# A nanobody at the loops of a blue copper protein

The target is a blue (type 1) copper domain-containing protein from Nitrososphaerota.

Target sequence: MKQTIKENTVDIVGIESPFFSPNIINVLPRQTITFDNIDGNQHTITSVKAGTIEPDGKFDSKLLAPGKKFEITLNEKGTYEYFCAVHPPMRGKIIIS

Starting nanobody: QVQLQESGGGLVQAGGSLRLSCAASGNISSILQMGWYRQAPGKEREFVAGIYRTNTFYADSVKGRFTISRDNAKNTVYLQMNSLKPEDTAVYYCAAYDGDAPRFYWGQGTQVTVSS

Predicted complex (target, then binder):
């Protein structure tokens, strides 16, 4: 029997809450994290300084078209905040622990 | 470089309206999104409204009262603010996101004061 669990995947849902599903994801260091744009709009996954909209350069998908995926790995333990730079209310977190 | 020039701020009584404008100039070919942020005294700057292509989006606190629009021929975005409340008092900043940089460019801000 196939389990339908999407390991280490964040769906980009849309421009209305919840924006990302899950909006907080816990991942082990060096494991691949997949962002899957299942929305009809283009989006970015852009890392920011905590509590701000200031890009911090840790990752940036650039514009990600509907149906496209963006993959990253993060080595350092900690909390990483990101948002969609073209839809700023869309924010999420990655916890590497 | 991108230059943003805000205008239209001022003093208005609660329940009133104001319209802010932000004209963009310079090397704007890679600008993807434009919008408005605000900062009240002693508070952090917060998102108000944005526009990207045909999508508009708003902070929950302003939905139904504020409307963002864009005139592409003038490279100008507008913020129509209706039903203003004292808690809308802030400096309003225009921002533009350059997807190639990537970075935000910011205007100088325009004061909006809503008196009871």
């Amino acid at each position: 029997m196939k389990q339908t669990i999407k390991e280490n995947t964040v769906d980009i849902v849309g421009i209305e809450s919840p924006f990302f599903s899950p909006n907080i994801i816990n991942v082990l260091p060096r494991q691949t994290i997949t962002f899957d744009n299942i929305d009809g709009n283009q989006h970015t996954i852009t890392s920011v300084k905590a509590g701000t909209i200031e890009p911090d350069g840790k990752f940036d998908s650039k514009l990600l078209a509907p149906g496209k995926k963006f993959e990253i790995t993060l080595n350092e333990k900690g909390t990483y905040e990101y948002f969609c730079a073209v839809h700023p209310p869309m924010r999420g977190k990655i916890i590497i622990s | 470089q991108v230059q943003l020039q805000e205008s239209g701020g001022g003093l208005v009584q609660a329940g009133g309206s104001l319209r802010l404008s932000c004209a963009a100039s310079g090397n704007i070919s890679s600008i993807l999104q434009m919008g408005w942020y605000r900062q009240a005294p002693g508070k952090e700057r917060e998102f108000v409204a944005g526009i990207y292509r045909t999508n508009t989006f708003y902070a929950d606190s302003v939905k139904g009262r504020f409307t963002i629009s864009r005139d592409n021929a003038k490279n100008t975005v507008y913020l129509q603010m209706n039903s203003l409340k004292p808690e809308d008092t802030a400096v309003y900043y225009c921002a533009a996101y350059d997807g190639d940089a990537p970075r935000f460019y910011w205007g100088q801000g325009t004061q909006v004061t809503v008196s009871s």

The starting design rests mainly on target loops. Its Leu32, Gln33, Phe47, Tyr52, Phe57 and Tyr97 together cover the target's Leu63 and Ala85 to Pro89, and Tyr52 hydrogen-bonds to target Gln42. Binder Tyr37, Phe104 and Trp106 surround target Ile53, with Phe104 also reaching target Phe83 on a strand.

All structures and binding outcomes here are computed predictions, not measurements. Numbering is sequential along each chain, and residues are the binder's unless assigned to the target. Each mutant is built from and compared with the incumbent, the best design so far.

## Contacts of the three CDRs

Changing Gln33 to Arg in CDR1 and Phe104 to Tyr in CDR3 is likely a large setback. Gln33 lies against target Val86 and Pro88, and Phe104 against target Ile53 and Phe83. Both changes add polarity at greasy surfaces, but the mutant has no reliable pose to confirm a cause.

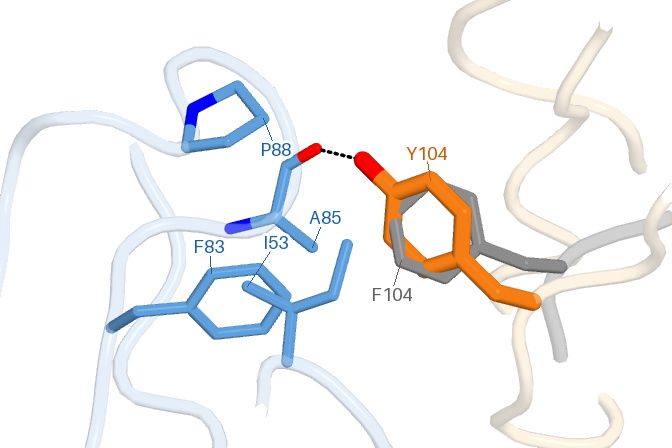
Phe104 to Tyr near target Ile53 and Phe83, with the old side chain gray, the new orange and target residues blue. Dashes in these pictures mark polar contacts in a single prediction; the description keeps to bonds found in a majority of the models.

Introduced into the incumbent, Asn55 to Arg in CDR2 produces a predicted loss in binding. The asparagine only grazes target Asn41 and His87. With no dependable placement for the mutant, the contacts leave the loss unexplained.

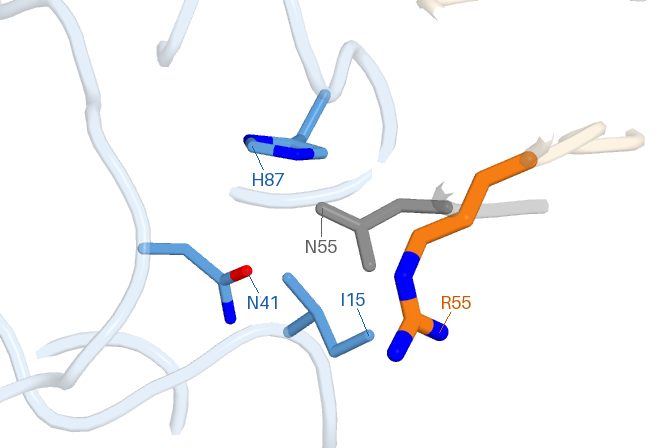
Asn55 to Arg near target Asn41 and His87.

Under Pro102 to Val in CDR3, predicted binding is far better. Proline hardly reaches target Asp60 and Lys62, whereas valine settles against target Pro55 and Asp60. The backbones of Gly99 and Asp100 gain hydrogen bonds to target Lys62, and Asn55 gains one to target His87. Removing proline's constraint may let the loop seat more closely. This mutant becomes the incumbent.

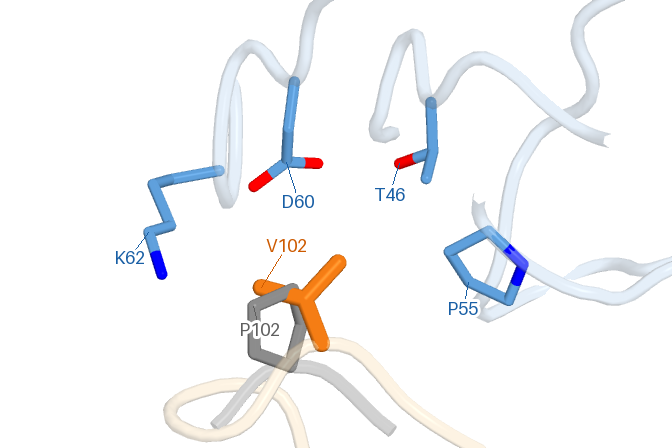
Pro102 to Val among target Thr46, Pro55, Asp60 and Lys62.

## The CDR2 and CDR3 loops

With Phe57 to Tyr in CDR2 and Val102 to Tyr, modelled affinity falls sharply. Tyr57 gains a hydrogen bond to target His87 and contact with target Ile15, but leaves target Pro88. Tyr102 trades target Pro55 and Asp60 for Lys62. The hydrogen bonds of Arg53 to target Gln42 and Asn55 to target His87 disappear. Either change could be responsible.

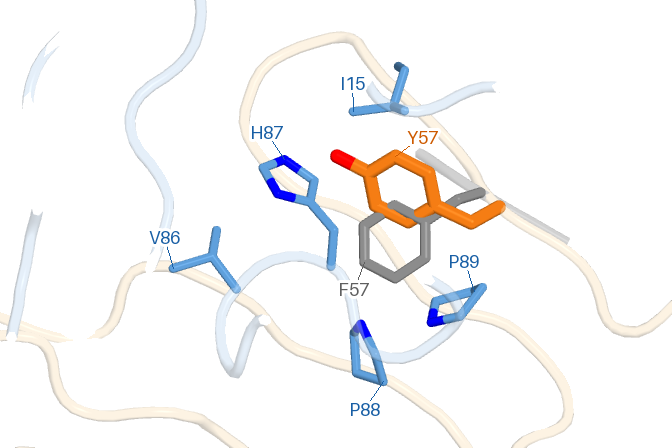
Phe57 to Tyr beside target Ile15, His87, Pro88 and Pro89.

With Asp100 to Leu and Arg103 to Lys, both in CDR3, the predicted association deteriorates greatly. Position 100 loses its backbone bond to target Lys62, and position 103 its faint touch on target Pro55. Val102 also leaves that proline, suggesting that the pair unsettles the loop.

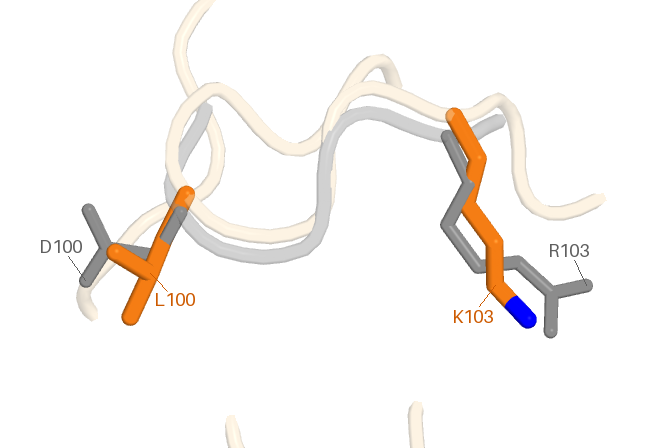
Asp100 to Leu and Arg103 to Lys, with the old binder laid onto the new pose and no target residue close enough to draw.

Were the binder to take on Asn55 to Thr and, in CDR3, Gly99 to Asp, the expected result would be a loss of binding. Thr55 gives up the hydrogen bond to target His87. Asp99 keeps its backbone bond to target Lys62 but brings a like charge near target Asp60, and Asp100 loses its own bond to that lysine. Both changes plausibly contribute.

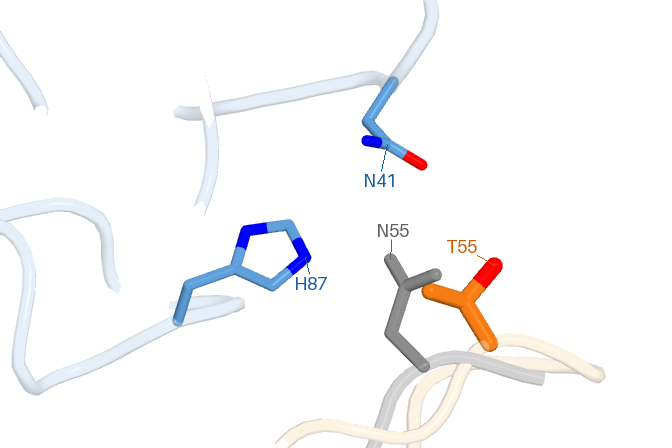
Asn55 to Thr near target Asn41 and His87.

Changing Arg53 to Glu in CDR2 and Val102 to Ala is likely a setback. Glu53 drops the hydrogen bond to target Gln42, and the smaller Ala102 meets target Lys62 instead of Pro55 and Asp60. New packing by Glu44 and Tyr97 apparently fails to compensate.

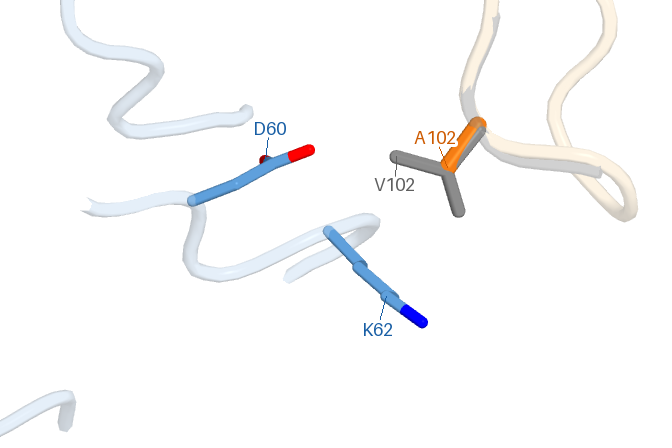
Val102 to Ala near target Asp60 and Lys62, with the old binder laid onto the new pose.

## The surface around target Val86

Introduced together, Gln33 to Asn and, in CDR2, Tyr52 to Phe produce a predicted gain in binding. The shorter Asn33 exchanges packing on target Val86 and Pro88 for a hydrogen bond to the target's Ala85 backbone. Phe52 keeps target Val86 and trades target His87 for Leu63, a hydrophobic setting that should suit a ring without a hydroxyl. Phe57 gains target Ile15 but leaves target Pro88, and Asn55 loses its bond to target His87. Credit cannot be divided, and both changes are carried forward.

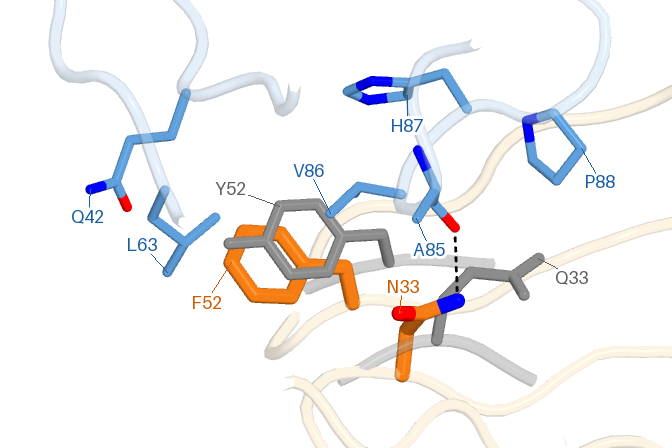
Tyr52 to Phe and Gln33 to Asn near target Leu63, Ala85, Val86 and His87.

Under Gly99 to Phe, modelled binding is better. The backbone bond to target Lys62 persists, and the new ring covers target Thr44, Leu63 and Val86, while Leu32 relinquishes target Leu63. The ring probably buries nonpolar surface that glycine cannot reach. Phe99 joins the incumbent.

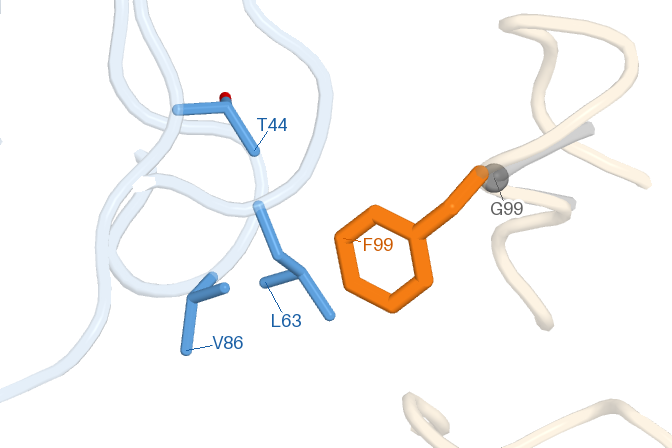
Gly99 to Phe against target Thr44, Leu63 and Val86.

## CDR3 and neighbouring CDR1

With Val102 to His, predicted affinity falls steeply. Histidine and Tyr97 each gain a hydrogen bond to target Asp60, but position 102 leaves target Pro55 for Lys62. Both CDR3 backbone bonds to that lysine vanish, and Phe104 leaves target Ile53. The larger, polar ring seems to gain its bond at the cost of the loop's fit.

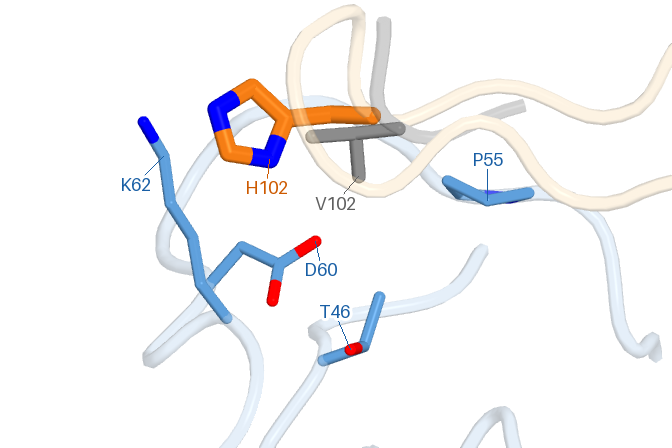
Val102 to His among target Thr46, Pro55, Asp60 and Lys62.

With Tyr97 to Phe in CDR3, the modelled association seems to hold. The ring stays on target Ala85 and also reaches target Pro55, so the hydroxyl appears dispensable. The incumbent keeps Tyr97.

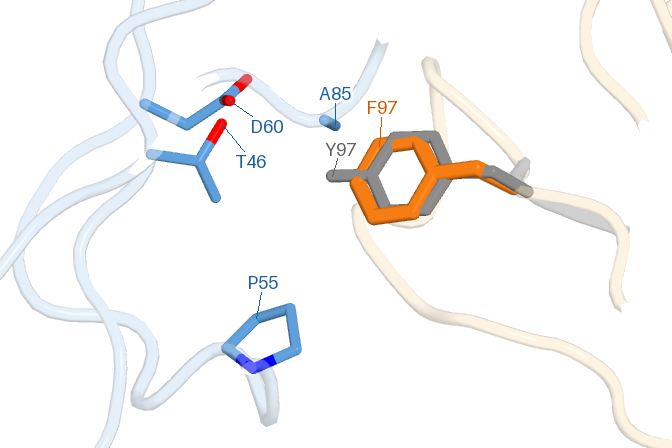
Tyr97 to Phe near target Pro55 and Ala85.

Were the binder to take on Tyr97 to Glu and Phe104 to Leu, the predicted result would be a severe loss of binding. The pair removes the rings resting on target Ala85, Ile53 and Phe83. No trustworthy pose emerges, so lost packing is only a possible explanation.

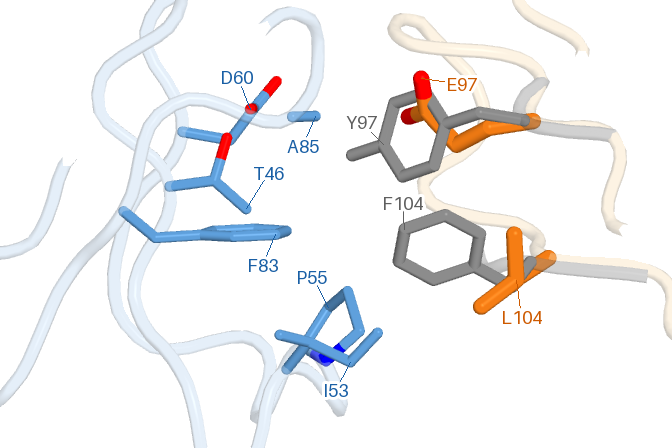
Phe104 to Leu and Tyr97 to Glu near target Ile53, Phe83 and Ala85, with the mutant laid onto the earlier pose.

Changing Asn33 to Ser is likely a wash. Serine only brushes target Ala85 and lacks the hydrogen bond to its backbone, which suggests that this bond contributes little. Asn33 stays.

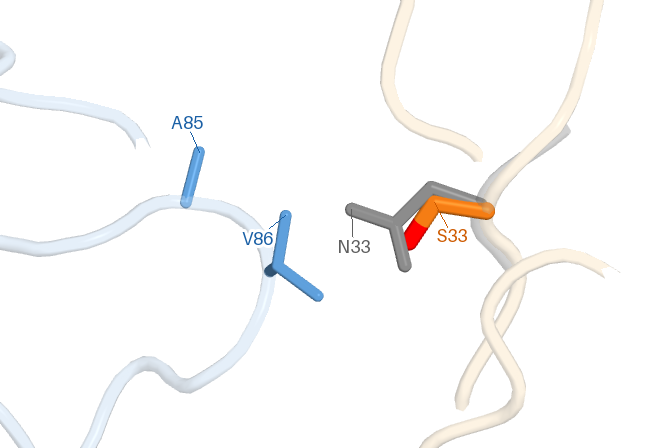
Asn33 to Ser beside target Ala85 and Val86.

Introduced alone, Phe104 to Met produces a predicted loss in binding. Where the ring lies against target Ile53 and Phe83, methionine merely skims target Ile53 and Pro55. Hydrophobicity seems insufficient without the ring's shape.

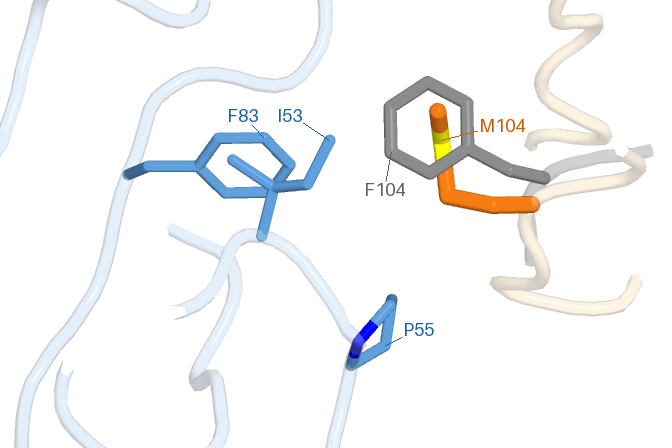
Phe104 to Met near target Ile53, Pro55 and Phe83.

Under Tyr97 to Asn and Val102 to Ile, computed binding is far worse. The pair removes the ring on target Ala85 and enlarges the side chain at target Pro55 and Asp60. The mutant cannot be placed with confidence, and neither change can be singled out.

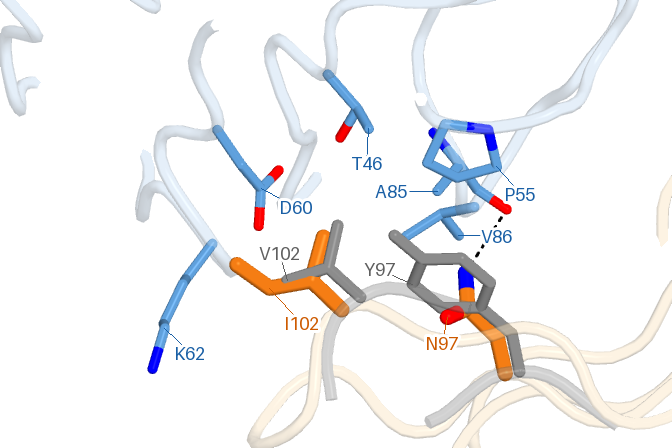
Val102 to Ile and Tyr97 to Asn near target Pro55, Asp60 and Ala85.

## Side chains at target Leu63

With Phe52 to Val, expected affinity falls sharply. Valine keeps target Val86 but no longer reaches target Leu63, and Phe57 loses target Ile15. Although Phe99 gains target Ala85, valine is probably too short to span this patch.

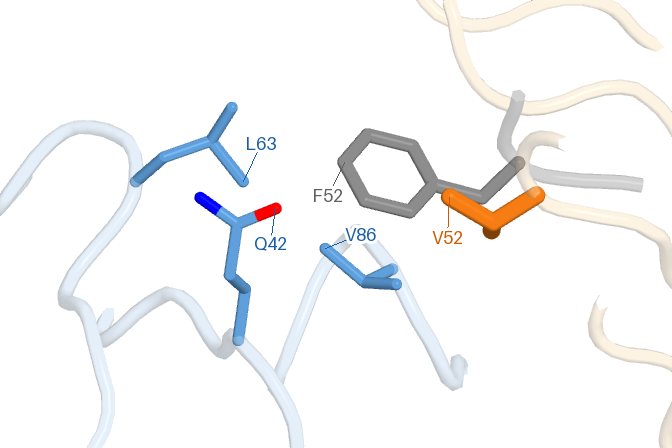
Phe52 to Val near target Gln42, Leu63 and Val86.

With Phe99 to Asp, the predicted association deteriorates greatly. The backbone bond to target Lys62 survives, but the ring's packing on target Thr44, Leu63 and Val86 is gone, and the carboxylate sits near target Asp60. Asp100 loses its bond to target Lys62, and Val102 leaves target Asp60. Lost burial and charge repulsion probably combine.

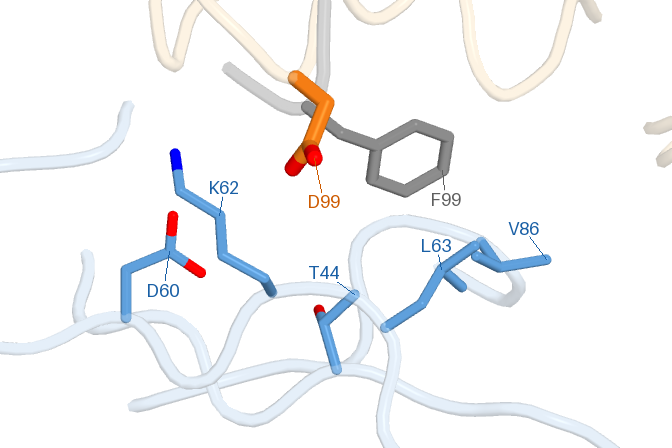
Phe99 to Asp among target Thr44, Asp60, Lys62, Leu63 and Val86.

## What the target asks of a binder

The best design carries Gln33 to Asn, Tyr52 to Phe, Gly99 to Phe and Pro102 to Val. It is predicted to bind far better than the start, with a confidently modelled interface.

Final nanobody: QVQLQESGGGLVQAGGSLRLSCAASGNISSILNMGWYRQAPGKEREFVAGIFRTNTFYADSVKGRFTISRDNAKNTVYLQMNSLKPEDTAVYYCAAYDFDAVRFYWGQGTQVTVSS

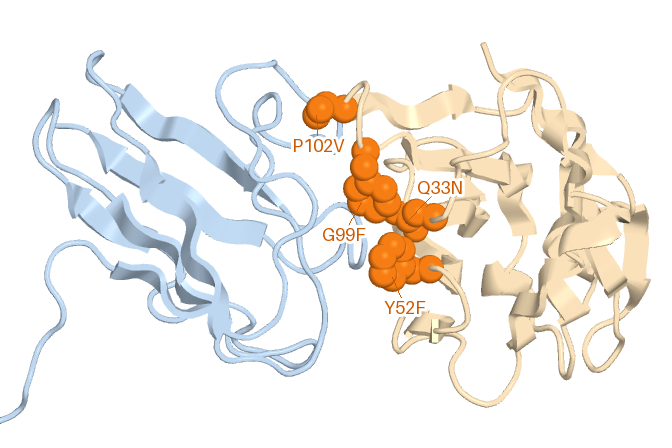
The final complex, with the target pale blue, the binder pale orange and side chains that differ from the start as orange spheres.

The predictions favor aromatic cover for the target's nonpolar patches: Phe52 and Phe99 over target Leu63 and Val86, Phe104 on target Ile53 and Phe83, and Tyr or Phe at 97 on target Ala85. Framework Tyr37, Phe47 and Trp106, never varied, join Phe57 in covering target Ile15, Ile53 and His87 to Pro89.

They also favor a compact Val102 against target Pro55 and Asp60, with the backbone at 99 and 100 bonded to target Lys62. Arg53 bonds to target Gln42, and position 33 accepts a small polar Asn or Ser.

The predictions argue against an acid at 99, Pro or His at 102, Arg at 55, Val at 52 and Met at 104. Extra hydrogen bonds do not appear to repay a poorer fit.